Mutating a minibinder against an Acetobacteraceae transglycosylase SLT domain protein

The target was a transglycosylase SLT domain-containing protein from Acetobacteraceae.

Target sequence: MNPNYGLDPGQVKNFIVVPTLTAMGSQFASIAAINLVLGIAMAESRLRYVRQRTNGGYGRARGLCQMEPDTHNDCWTNWLNAPAQASVALVIRGFIGNLTPDADLMISNQAYDFAMARIKCWRDRGPLPAWNDPVGMSAFHKRVYNTAGGAADASANVVHFKAAIAA

Starting binder sequence: SEQEEKDQKKIERKLANVYKAVDKIFKLVPSGDYEVKELEKLLKDFQKAVDELIDAADDAGKEDEKEAMEIAKNMFSNIINKVIAEKAA

In silico complex, binder last:
């Protein structure tokens, strides 16, 4: 059964994720990274919503990649603001016109949304899953990106990473 | 096919050149110790590298890859042009 995605995954890959990660530099832009980050967005929001949906309202997660403000702020405070990350931080600030970083910018700015998701994945030590390993990608997503939420079934999310690879 | 393999290898070589051009800019800009003309030259080198990649993608009939690189070219150029403008002010 093919999950019902809002935006076309191929268009998101080609016209948002690839250009964004390419601009961030070669270490951020592998095929594995592109497929992983696209698949995270497909699993998190079905590419359909930019605010976390809750019963009767909206939750704290922002953007197609559904990052919470605390995670966004931690990426800046404890990583992107360090001198070693000056180059990629310059690029990410450029995506938001040098505005002060704010988690709400991920709602309306797709390059910023995917860039922050990519940074979260980068900060995990060790290699990314292979570009064609959807089981590995789903496991990575659960361990690194969506660690809250208890018993989320990585097996159930594999379909999203298969679709991201195929996009 | 043999032609598809040649096309893909050419695209990969051109992409590597794009990243080399990006890396030179990334080494220069954080130092703060550069002249506007120096960064302008590196930006032109980057744009030429991307144009060659775009041509290779176009020759291979890879329209989506061509468009993705056009977008990346514009995104990166806009960022670096702003850096140039701020340095010149």

All structures and binding outcomes here were predicted by a model, and none was measured in the laboratory.

Round 1 made Ala72→Ser/Glu86→Phe in the binder's third helix. Ala72 lay against the target's Pro19 and Thr22, while Glu86 grazed its Asn98. The model rated the variant much less likely to bind, so the starting design remained the reference, the best design so far. No reliable pose emerged. A hydroxyl may sit poorly against a proline ring, but the bulky phenylalanine could equally have been responsible.

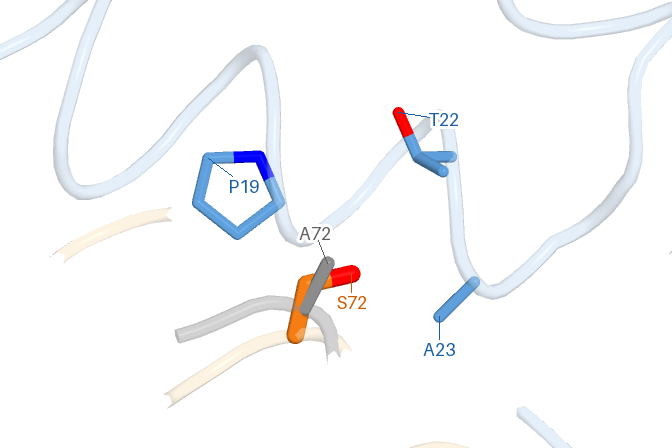
Ala72→Ser near target Pro19, Thr22 and Ala23, with the old side chain gray, the new one orange and target residues blue. The close-ups each come from a single predicted structure, whose polar contacts are dashed; the text counts only contacts that most of the models share.

Round 2 tried Glu52→Asp/Lys82→Arg. Glu52, in the second helix, had no lasting target contact, and Lys82, in the third, brushed the target's loop residues Gly97 and Asn98. This design was more likely to bind, by the model, and became the reference. Asp52 stayed clear of the target, while Arg82 added a light touch on its Gly94. Both mutations preserved charge, and such faint contacts do not explain the gain.

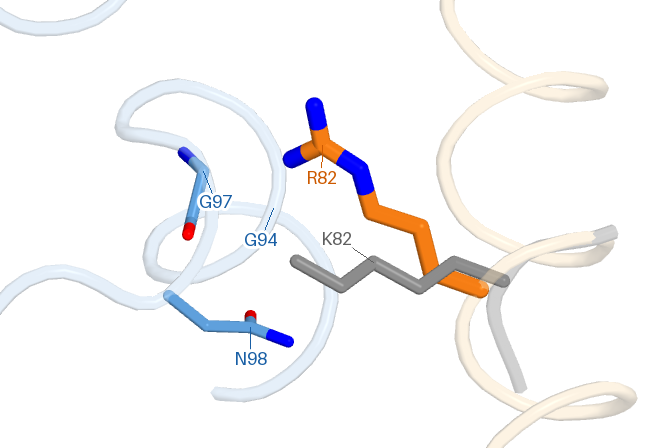
Lys82→Arg beside target Gly94, Gly97 and Asn98.

Round 3 combined Ala68→Arg/Arg82→Glu. Ala68, in the third helix, rested on the target's Val18, and Arg82 skimmed its Gly94, Gly97 and Asn98. Predicted binding became far less likely, and the model could not place the binder with confidence. Arginine may have been too long and polar for the space beside Val18, though the charge reversal at 82 could also have mattered.

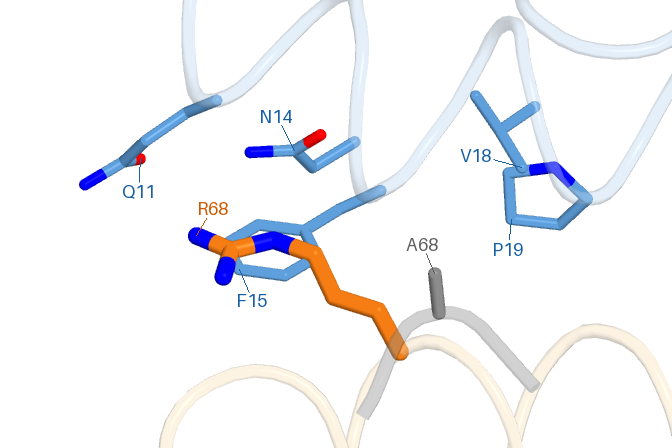
Ala68→Arg overlaid on the reference pose, near target Asn14, Phe15, Val18 and Pro19.

Round 4 introduced Phe26→Leu/Ile79→Tyr. Phe26, in the first helix, contacted the target's Met24, Ser87 and Val91, with a backbone hydrogen bond to Ser87. Ile79, in the third, met the target's Val91, Gly94 and Phe95. The pair left the binder much less likely to bind in the model, with no dependable pose. Shrinking one side chain and enlarging the other probably spoiled their shared fit around Val91.

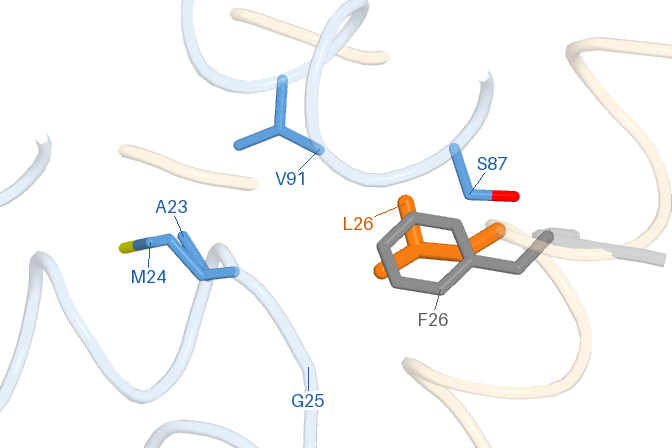
Phe26→Leu near target Met24, Ser87 and Val91.

In round 5 the mutations were Tyr19→Leu/Phe76→Tyr. The binder's Tyr19, in the first helix, covered the target's Thr22, Gly25 and Ser26, and its Phe76, in the third, leaned on Ala23. By the model, binding was far less likely. Leu19 reached only Ser26, while Tyr76 still met Ala23. A flat ring can lie along a glycine-containing loop in a way that branched leucine may not, although the added hydroxyl at 76 might have carried its own cost.

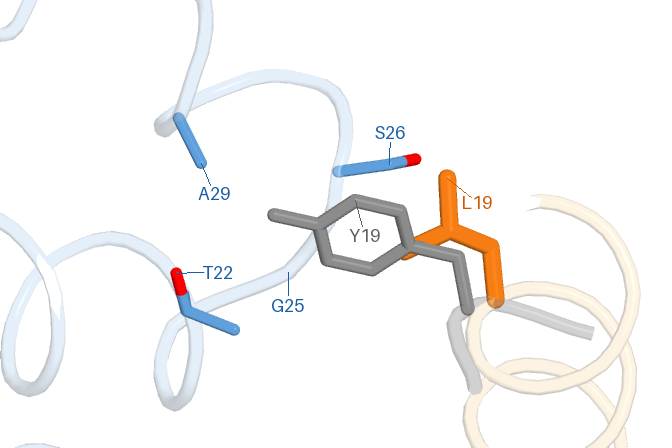
Tyr19→Leu beside target Thr22, Gly25 and Ser26.

Round 6 tested Asp64→Tyr/Ala72→Leu. Asp64, in the third helix, hydrogen-bonded to the target's Asn14, and Ala72 sat on its Pro19 and Thr22. The model judged this design much less likely to bind and gave no trustworthy pose. Removing the carboxylate may have cost a polar anchor, or leucine may have been the wrong shape at 72.

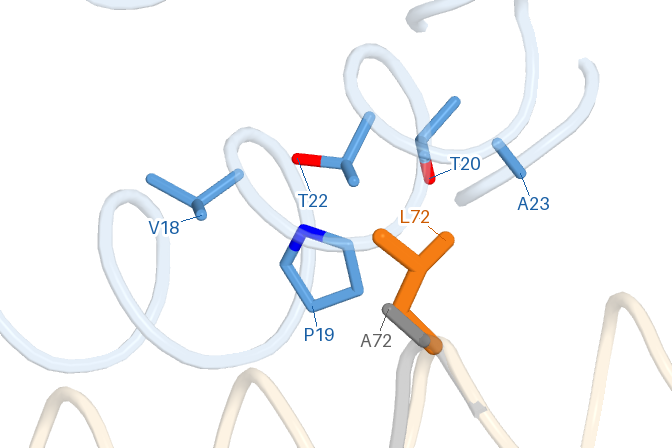
Ala72→Leu overlaid on the reference pose, near target Pro19, Thr22 and Ala23.

Round 7 paired Ala68→Arg/Ala72→Glu, replacing alanines that faced the target's Val18 and its Pro19 and Thr22, respectively. The predicted likelihood of binding fell steeply, and the pose was uncertain. Charged groups pay to shed their water, and this largely nonpolar stretch of target helix probably offered little in return.

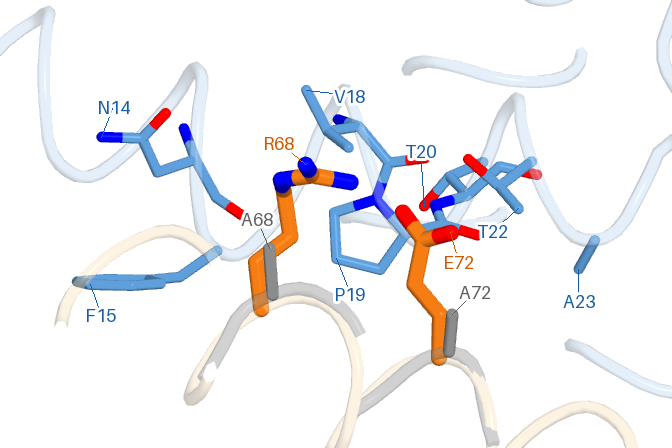
Ala68→Arg/Ala72→Glu overlaid on the reference pose, near target Val18, Pro19 and Thr22.

Round 8 made Ala72→Phe/Ile80→Met in the third helix. Ala72 touched the target's Pro19 and Thr22, and Ile80 just reached its Leu90. The model found the variant more likely to bind, and both mutations were carried forward. Phe72 kept alanine's contacts and extended to the target's Ala23, while Met80 still only grazed Leu90. The binder's Tyr19 gained a hydrogen bond to the backbone of target Thr22, and its Val83 lost contact with Leu90. An aromatic face suits proline, so Phe72 was a plausible contributor, though it was not tested alone.

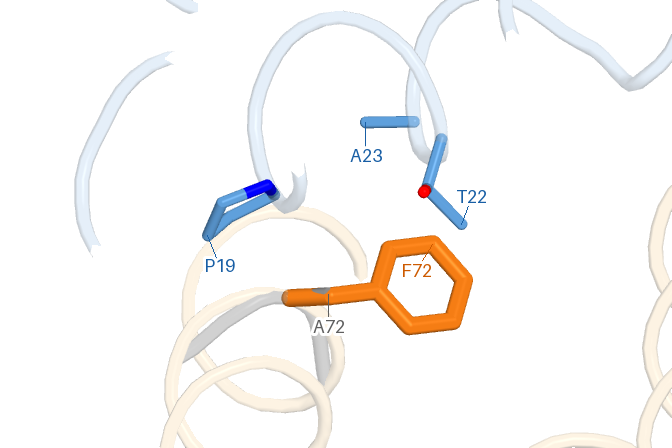
Ala72→Phe beside target Pro19, Thr22 and Ala23.

Round 9 brought in Tyr19→Trp/Met75→Gln. Tyr19 lay over the target's Thr22, Gly25 and Ser26 and made that backbone hydrogen bond, while Met75, in the third helix, bridged the target's Pro19 and Phe95. Binding was much less likely, by the model, and no convincing complex formed. Glutamine put a polar amide between two nonpolar rings, and tryptophan may have been too large for tyrosine's place.

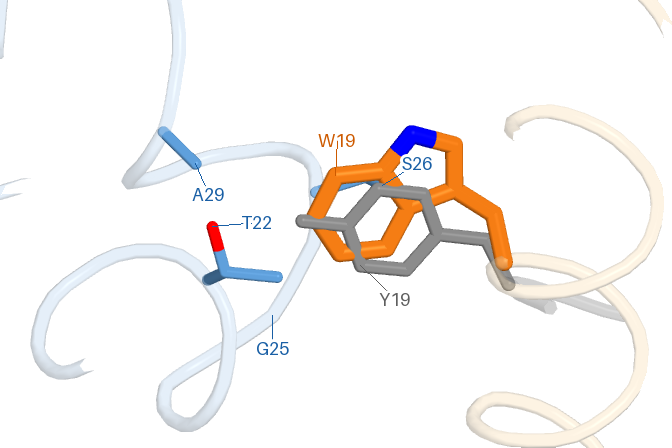
Tyr19→Trp near target Thr22, Gly25 and Ser26.

Round 10 changed the first helix with Phe26→Tyr/Val29→His. Phe26 met the target's Met24, Ser87 and Val91, and Val29 its Leu90. This variant was predicted to be far less likely to bind, and its position on the target was unresolved. Both mutations added bulk and polarity, which this mostly hydrophobic patch may not accommodate.

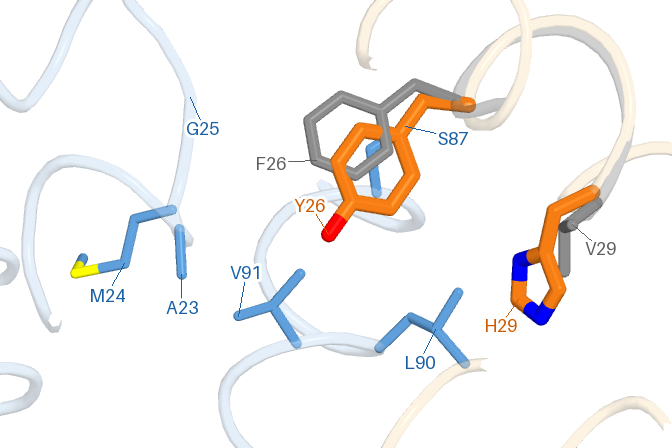
Phe26→Tyr/Val29→His overlaid on the reference pose, near target Met24, Ser87, Leu90 and Val91.

Round 11 tried Tyr19→His/Met75→Val, at the ring over the target's Thr22, Gly25 and Ser26 and the methionine spanning its Pro19 and Phe95. The model made the design less likely to bind. His19 retained only Ser26 and Val75 only Phe95, although the binder's Val83 regained Leu90. Both replacements were probably too short to cover the original surface.

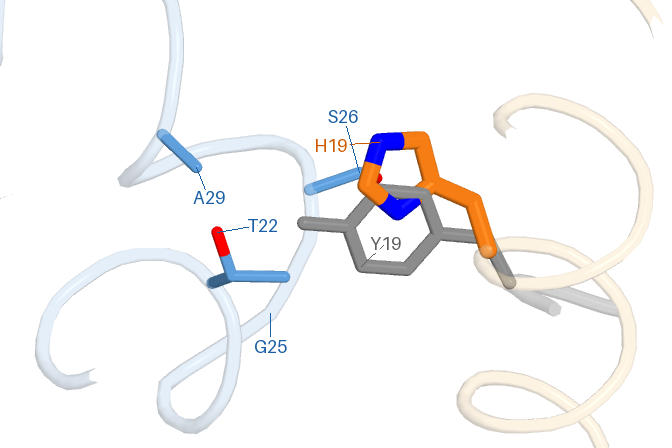
Tyr19→His beside target Thr22, Gly25 and Ser26.

Round 12 combined Tyr19→Phe/Phe72→Ala. Tyr19 was hydrogen-bonded to the backbone of target Thr22, and Phe72 covered the target's Pro19, Thr22 and Ala23. The result was less likely to bind, according to the model. Phe19 kept tyrosine's packing and added the target's Ala29, but could not make the hydrogen bond. Ala72 gave up Ala23, and elsewhere the binder's Asp64 loosened against Asn14 while Val83 regained Leu90. The missing hydroxyl, the missing ring at 72, or both could account for the decline.

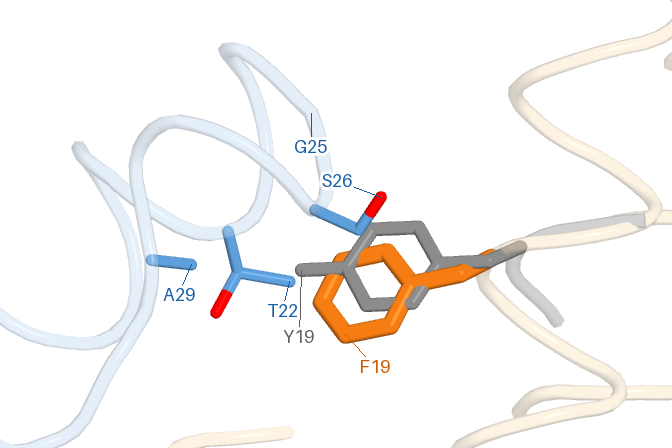
Tyr19→Phe near target Thr22, Gly25, Ser26 and Ala29.

Round 13 tested Tyr19→His/Val29→Asn. Tyr19 lay along the target's Thr22, Gly25 and Ser26, and Val29 against its Leu90. Modelled binding was much less likely. His19 again held only Ser26, and Asn29 scarcely reached Leu90. The binder's Pro30 and Asp64 lost their packing against target Ala86 and Asn14, though Val83 recovered Leu90. The drop was larger than with His19 in round 11, suggesting that asparagine was a poor neighbor for leucine, but the comparison did not isolate it.

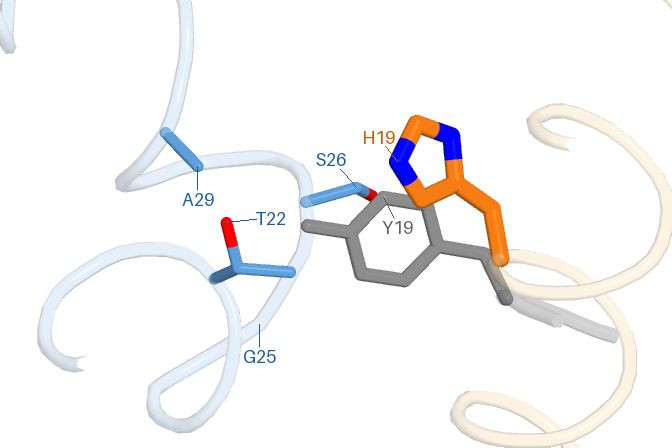
Tyr19→His near target Thr22, Gly25, Ser26 and Ala29.

Round 14 made Phe26→Leu/Phe72→Asp, replacing one ring against the target's Met24, Ser87 and Val91 and another against its Pro19, Thr22 and Ala23. The model considered binding far less likely and settled on no clear pose. Two nonpolar contacts were probably weakened at once, with aspartate also bringing a charge up to the proline.

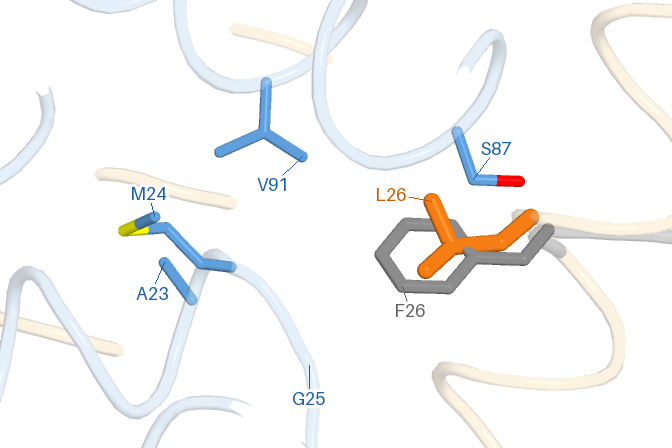
Phe26→Leu overlaid on the reference pose, near target Met24, Ser87 and Val91.

Round 15 introduced Val22→Gln/Pro30→Glu in the first helix. The binder's Val22 had no consistent target contact, and Pro30 rested on the target's Ala86. The design was more likely to bind, by the model, and became the reference. Gln22 hydrogen-bonded to the backbone of target Thr22 and Ala23, and Glu30 lay against target Ser87 and hydrogen-bonded to it. Val83 regained Leu90, while Tyr19 lost its hydrogen bond and kept only Ser26. The new polar pairings may have outweighed that loss, though neither mutation could be credited separately.

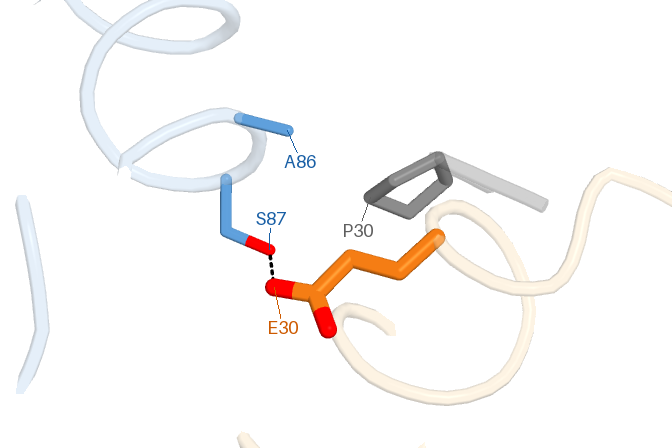
Pro30→Glu beside target Ala86 and Ser87.

Round 16 tried Phe26→Gln/Phe76→Ala. Phe26 now touched the target's Gly25, Ser87 and Val91, and Phe76 its Ala23. By the model, this variant was much less likely to bind. Gln26 kept only Ser87, Ala76 had no stable target contact, and Asp64 loosened against Asn14. A new hydrogen bond from the binder's Gln22 to the backbone of target Ser26 apparently could not make up for two lost rings.

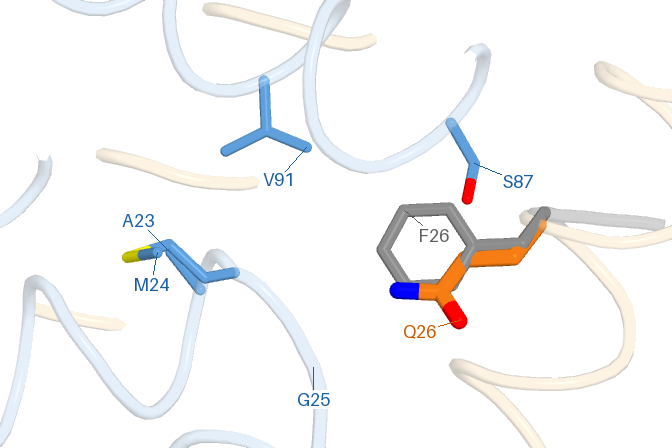
Phe26→Gln near target Gly25, Ser87 and Val91.

The best design overall came from round 15 and carried Val22→Gln/Pro30→Glu/Glu52→Asp/Ala72→Phe/Ile80→Met/Lys82→Arg. The model rated it far more likely to bind than the starting design and was confident in its interface.

Final binder sequence: SEQEEKDQKKIERKLANVYKAQDKIFKLVESGDYEVKELEKLLKDFQKAVDDLIDAADDAGKEDEKEAMEIFKNMFSNIMNRVIAEKAA

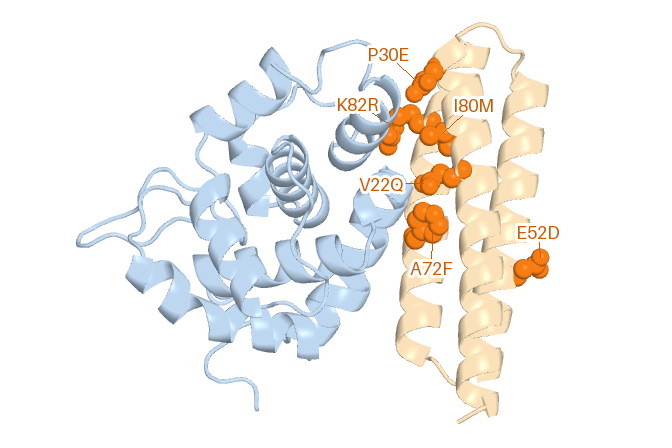
The final complex, with the target pale blue, the binder pale orange and side chains that differ from the start as orange spheres.

The predictions favored a nonpolar center supplied by the binder's first and third helices. Ile71, Phe72, Met75 and Phe76 covered the target's Phe15, Pro19, Thr22 and Ala23, while Phe26, Met75, Ile79 and Val83 met its Leu90, Val91 and Phe95. The preferred side chains were phenylalanine at 26, 72 and 76, a long hydrophobic one at 75, compact nonpolar ones at 29, 68 and 79, and tyrosine at 19. Around that center, the model favored polar groups with partners: Gln22 with the backbone of target Thr22 and Ala23, Glu30 with Ser87, Asp64 with Asn14, and Glu86 with Asn98.

Designs fared worse in the model when they put charged or polar groups into the center, especially at 68, 72 or 75, or replaced Phe26 or Tyr19, even with another aromatic residue. Because every round changed two residues, these preferences were inferences from paired mutations.